Client: A tyrosine on a strand of the target lies against all three CDR loops of my nanobody. The target is the antirestriction protein ArdR, from the Pseudomonas syringae group.

Its sequence: MQQLIEALRSTAAKWRAGNLEYREGVVLIWQGAVYGWKDSLRDPSDENPGVYAVNETDHIFIAEGGDECNGAKCWVAAVLDNK

My starting nanobody: QVQLQESGGGLVQAGGSLRLSCAASGSTSIFNEMGWYRQAPGKLRELVAAIFSPGGKDYADSVKGRFTISRDNAKNTVYLQMNSLKAEDTAVYYCNAKNFLIEGTQDYWGQGTQVTVSS

Predicted complex (target, then binder):
């Protein structure tokens, strides 16, 4: 989990460094590559389950639940602690 | 090189429906994102709907539940089904395609198609 989080933050940061007009919002990542950007984290049913979102303060979210046809059920913070 | 050709615009009565199409040429791969923006006189261009390569979507709040975006990858074409049209939907609608490269986002735009909703 920590290595994945660090990789996602690095990928988003590298992309933002080359795309300065995209300062706020969330960077969208699928299979290790940026495929999109949205100005806010919203509407999980519009997302393919399993995509990641990284906001401008390096918080990471995953679209969980649902299926490809109906989209995800929720955005979940990708943190290590679930005890 | 990359060219986007819109079709399907026109005049329609409030409550009616239109279907916009945008065919992309000059690219051998699918874009990270294809979608529609609109601009009414005196207003800024705003996102209407987008569809992303993994299948995700993005809708403006003002059109959610009324508009549906879809894509035919074999034809490299994106569609916007617009139902329950309102006067405030009147605008020029622009097709857009994007690739989100590390060195900068590639942006491609169509010429625009007028949609006019009469009361």
């Amino acid at each position: 989990m920590q290595q994945l989080i660090e990789a996602l933050r690095s990928t988003a940061a590298k992309w933002r460094a080359g795309n300065l007009e995209y300062r706020e919002g969330v960077v969208l990542i699928w299979q290790g590559a940026v495929y999109g950007w949205k100005d806010s984290l919203r509407d999980p049913s519009d997302e393919n389950p399993g995509v990641y979102a990284v906001n401008e303060t390096d918080h990471i979210f995953i679209a969980e639940g649902g299926d490809e046809c109906n989209g995800a059920k929720c955005w979940v913070a990708a943190v290590l602690d679930n005890k | 090189q990359v060219q986007l050709q819109e079709s399907g615009g026109g005049l329609v009565q409030a409550g009616g429906s239109l279907r916009l199409s945008c065919a992309a040429s000059g690219s051998t791969s699918i874009f990270n994102e294809m979608g529609w923006y609109r601009q009414a006189p005196g207003k800024l261009r705003e996102l209407v709907a987008a569809i992303f390569s993994p299948g995700g979507k993005d809708y403006a709040d003002s059109v959610k539940g009324r508009f549906t975006i879809s894509r035919d990858n074999a034809k490299n074409t994106v569609y916007l089904q617009m139902n329950s049209l309102k006067a405030e939907d009147t605008a020029v609608y622009y097709c857009n395609a994007k690739n989100f490269l590390i060195e900068g986002t590639q942006d491609y735009w169509g010429q625009g198609t007028q949609v006019t909703v009469s009361s």

Consultant: That tyrosine is the target's Y35, contacted by the binder's N32, F52, P54 and F100. Every structure here, and every gain, loss or neutral effect, is computed rather than measured.

Client: For the first round, identify the impact of the binder edits N32L and T105V.

Consultant: Predicted binding strength decreases sharply. N32 in CDR1 rests against target Y35, while T105 in CDR3 hydrogen-bonds to target N19 and touches Y22. Both become nonpolar, and the variant has no reliable placement, so neither edit can be singled out. The starting design remains the current lead.

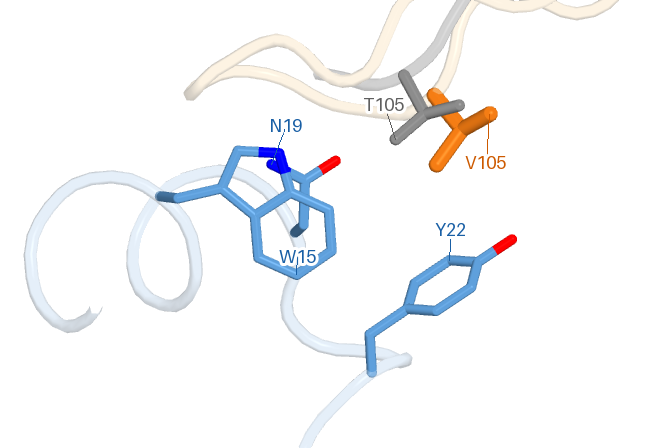
T105V beside target W15, N19 and Y22, with the old side chain gray, the new one orange and target residues blue. In every panel, a dashed line is a polar contact in that particular model; only those that persist from model to model count as bonds in the text.

Client: Is N32T with F52L bad news for binding?

Consultant: Yes, very bad news in the prediction. F52 in CDR2 covers target Y35, G36 and K38, and no dependable pose survives. Leucine may be a poor substitute for that flat ring, though N32T could also contribute.

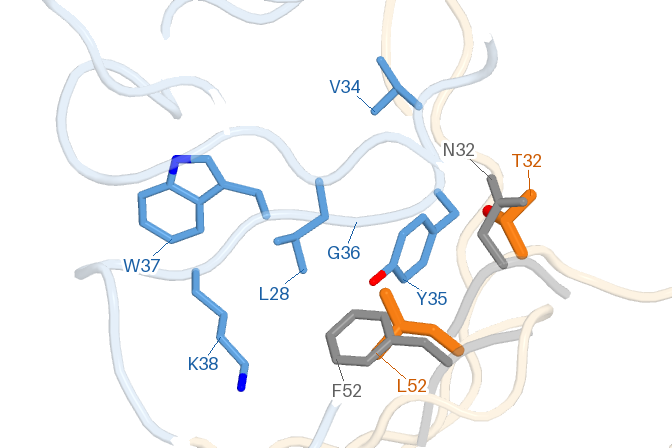
F52L and N32T near target Y35, G36 and K38.

Client: In which direction do G56L, Y59Q, F100L and G104S push binding?

Consultant: Steeply downward, as modelled, with no clear docking. The edits remove the ring of F100 from target W15, Y35 and G36, and that of Y59 from target D46. They also replace two flexible glycines at the interface's edge.

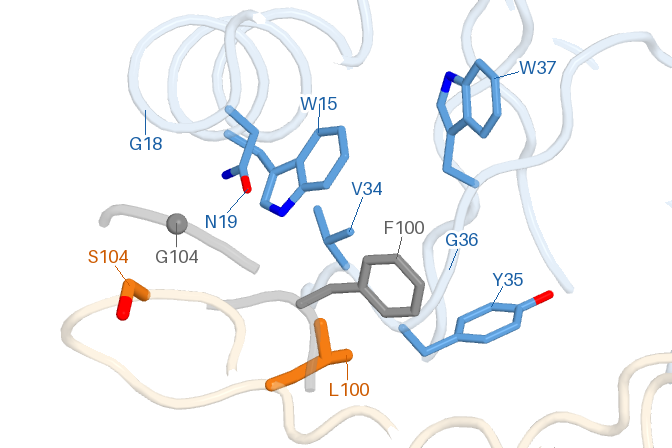
F100L and G104S, laid onto the earlier pose, near target W15, N19 and Y35.

Client: Does the N32R, G56P, K98P and F100Y variant enhance binding?

Consultant: No, it greatly reduces predicted binding. G56 skims target D46 to N48, and K98 skims target Y22. Prolines there could distort the loops, while tyrosine adds a hydroxyl where F100 meets target W15. Without a trustworthy pose, these remain guesses.

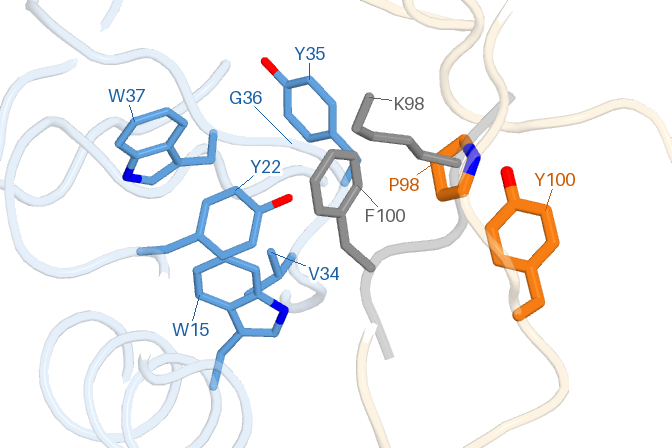
F100Y and K98P, laid onto the earlier pose, near target W15, Y22 and Y35.

Client: What is the impact of F52D, S53N, F100D and G104V?

Consultant: Computed binding strength drops heavily, and the placement becomes uncertain. S53 and G104 only graze the target, but both phenylalanines lie against its Y35 and G36. Putting charged aspartates on that surface is plausibly costly.

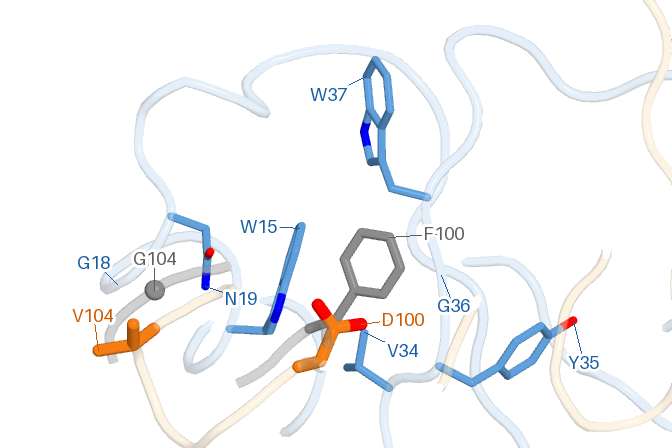
F100D and G104V, laid onto the earlier pose, near target W15, N19 and Y35.

Client: Are Y59V, L101Y, E103D and T105V bad news?

Consultant: Yes, predicted binding is far weaker. In the current lead, Y59 touches target D46, E103 brushes target G18, and L101 and T105 hydrogen-bond to target N19. The variant yields no credible complex to show which change matters.

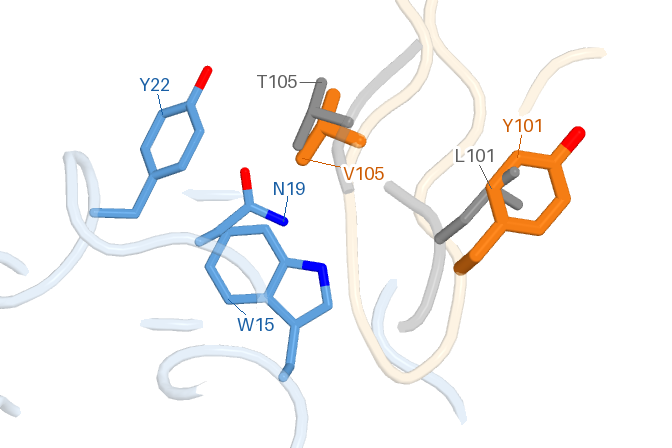
T105V and L101Y beside target W15, N19 and Y22.

Client: Which way does P54A push binding?

Consultant: Downward, by the prediction. Alanine keeps this CDR2 position's contacts with target W30, Y35 and N48. Over in CDR3, however, backbone hydrogen bonds vanish from L101 to target W15 and from I102 to target N19. Proline's rigidity may help seat the whole binder.

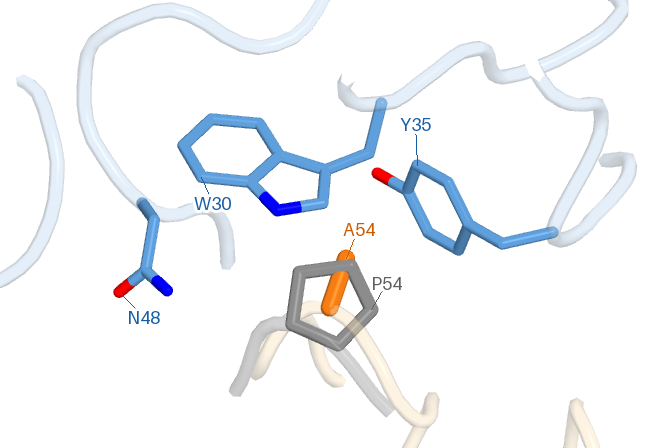
P54A beside target W30, Y35 and N48.

Client: Does I102P enhance binding?

Consultant: Yes, it enhances predicted binding. This CDR3 position trades a backbone hydrogen bond to target N19 for glancing contacts with target K14, W15, G18 and N19. That doesn't explain the gain, though proline might steady the loop. I102P enters the current lead.

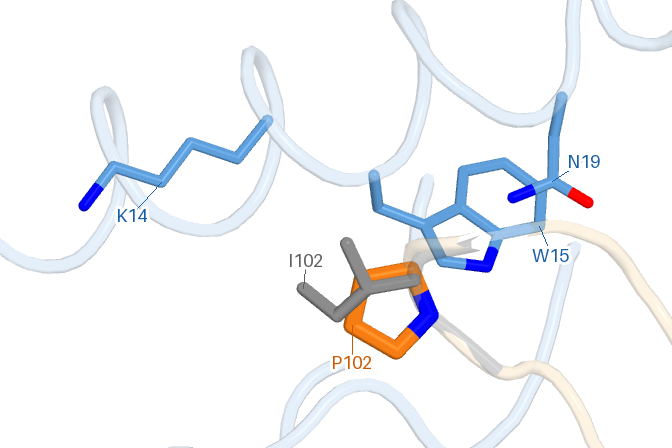
I102P beside target K14, W15 and N19.

Client: Identify the impact of F100I.

Consultant: Expected binding strength decreases drastically. F100 lies against target W15, Y35 and G36, and this edit alone leaves no convincing pose. Isoleucine is also hydrophobic, so the flat aromatic shape probably matters.

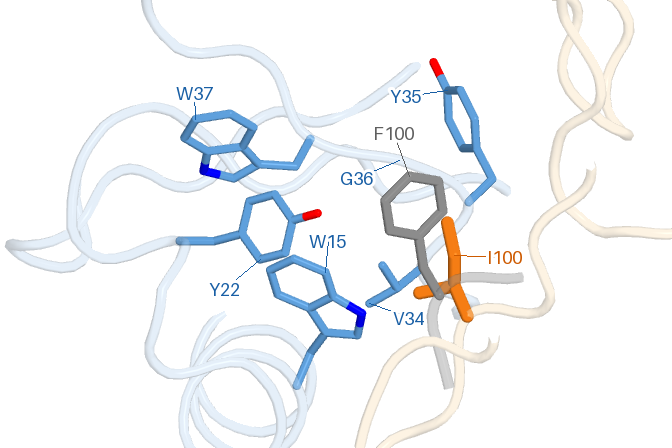
F100I among target W15, Y35 and G36.

Client: Is S53R with D58H bad news?

Consultant: No, the prediction is good news, and both CDR2 edits join the current lead. D58 touches target K38 and forms a salt bridge with R42; H58 instead lies against target D46 and hydrogen-bonds to it. Position 53 goes from grazing target Y35 to grazing W30. Binder P54 and G56 gain contacts with target V51 and N48 respectively, while F52 and K57 leave target K38. Removing a negative charge near D46 may help, but the edits share the credit.

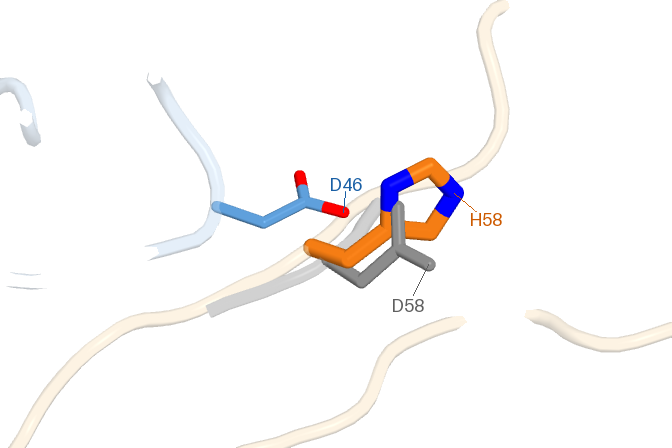
D58H beside target D46, with the old binder laid onto the new pose.

Client: In which direction do N32D, K57R, L101G and P102I push binding?

Consultant: Nowhere much; predicted binding stays about level, and none is kept. Position 57 still bonds to target D46, and 101 to target W15 and N19, through binder backbone, which may explain the tolerance. Positions 32 and 102 still touch target Y35 and K14 respectively. R53 gains hydrogen bonds to the target backbone at A33 and V34, possibly offsetting the lost proline.

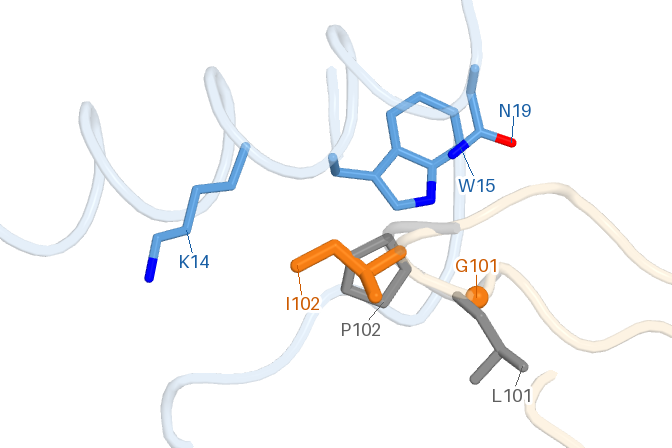
P102I and L101G beside target K14, W15 and N19.

Client: Does F52Y enhance binding?

Consultant: No, modelled binding is essentially unaltered. The ring stays against target Y35, which may be enough, although it leaves target D46 and G56 loses its hydrogen bond to target N48. The current lead stands.

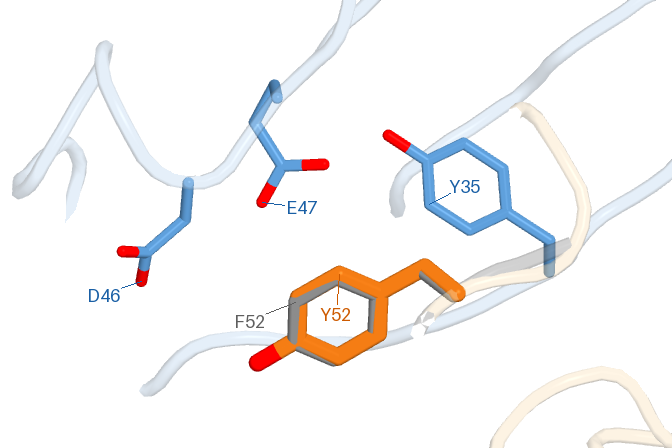
F52Y beside target Y35, D46 and E47.

Client: What is the impact of S29F, N32D, F52Y and T105V?

Consultant: Predicted binding strength increases, and all four enter the current lead. V105 loses threonine's side-chain hydrogen bond to target N19 but keeps the backbone one and its contact with target Y22. P102 gains a backbone bond to N19. D32 and Y52 stay on target Y35, while position 29 in CDR1 has no stable contact before or after. Valine may suit Y22's ring, but this round isolates no edit.

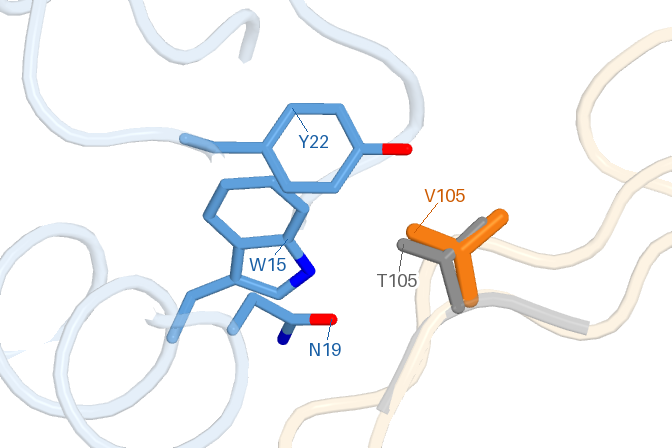
T105V beside target W15, N19 and Y22.

Client: Is R53I bad news?

Consultant: Yes, computed binding weakens. In the current lead, R53 lies along target W30 and Y35 and hydrogen-bonds to the backbone of A33. Isoleucine preserves the packing but cannot supply that bond, which likely explains the loss.

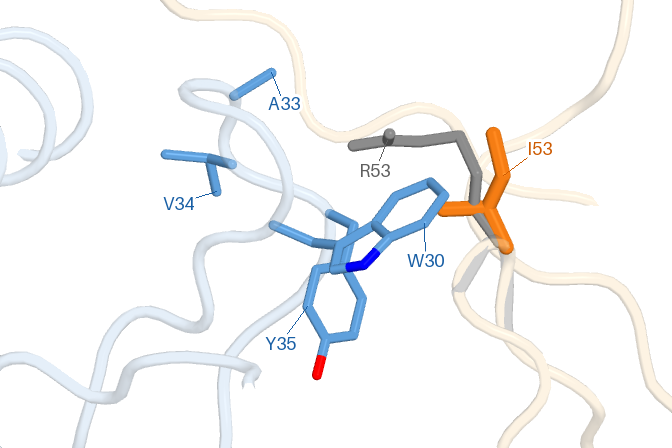
R53I beside target W30, A33 and Y35.

Client: Which way do Y52A and P54A push binding?

Consultant: Far downward in the prediction, with no settled pose. Y52 covers target Y35, and P54 fits against target W30, Y35 and V51. Two alanines probably leave too little surface to hold this patch.

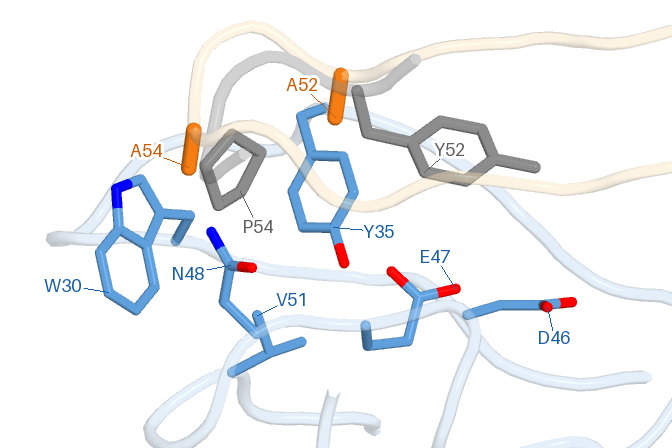
P54A and Y52A near target W30, Y35 and V51.

Client: Does R53K with G56R enhance binding?

Consultant: No, it reduces predicted binding severely. K53 keeps the charge but loses arginine's hold on target W30, A33 and Y35. R56, replacing a glycine that hardly makes contact, bonds to the target backbone at S45 and N70 and presses on D46, E47 and G71. Meanwhile K57 loses its backbone bond to target D46, suggesting the added bulk displaces the loop. Neither edit is kept.

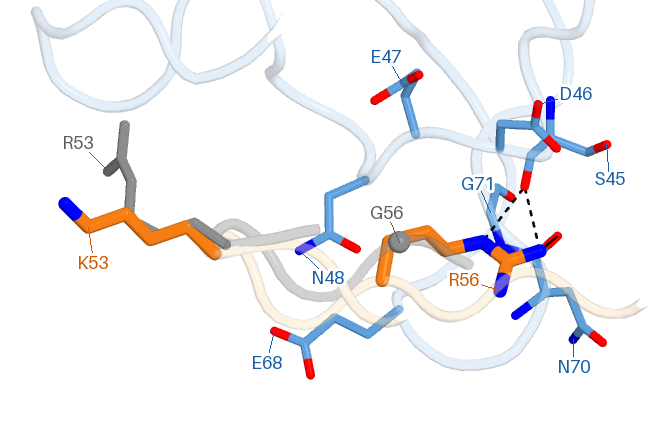
G56R and R53K, with target S45, D46, E47 and N70.

Client: Which design is best overall?

Consultant: The one carrying S29F, N32D, F52Y, S53R, D58H, I102P and T105V. It is predicted to bind far better than the start, with a confidently modelled interface.

Its sequence: QVQLQESGGGLVQAGGSLRLSCAASGSTFIFDEMGWYRQAPGKLRELVAAIYRPGGKHYADSVKGRFTISRDNAKNTVYLQMNSLKAEDTAVYYCNAKNFLPEGVQDYWGQGTQVTVSS

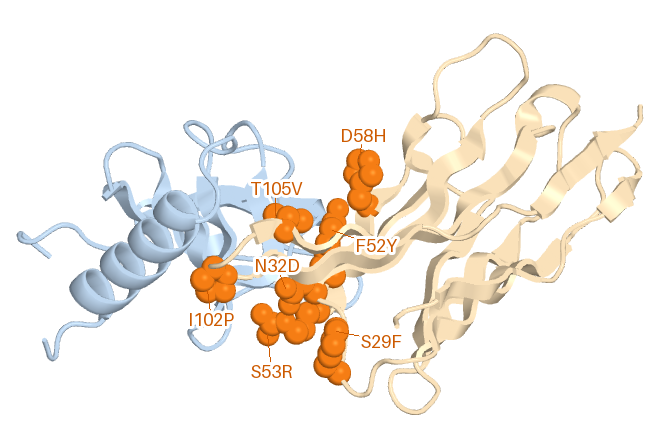
The final complex, with the target pale blue, the binder pale orange and side chains changed from the start as orange spheres.

Client: What does this target want from a binder?

Consultant: The predictions favor rings against the target's W15, W30 and Y35: phenylalanine at binder position 100, phenylalanine or tyrosine at 52, and proline at 54. They favor arginine at 53, which both packs and reaches the backbone of target A33, and proline at 102. Histidine at 58, facing target D46, and valine at 105, facing target Y22, also fit, though their gains come only alongside other edits.

Binder positions 57 and 101 hold on through backbone hydrogen bonds, so their side chains appear freer to vary. The predictions argue against replacing F100, trimming P54 or giving up R53 for isoleucine or lysine. Glycine looks safest at 56, although the evidence there, as for that lysine, comes from combined edits.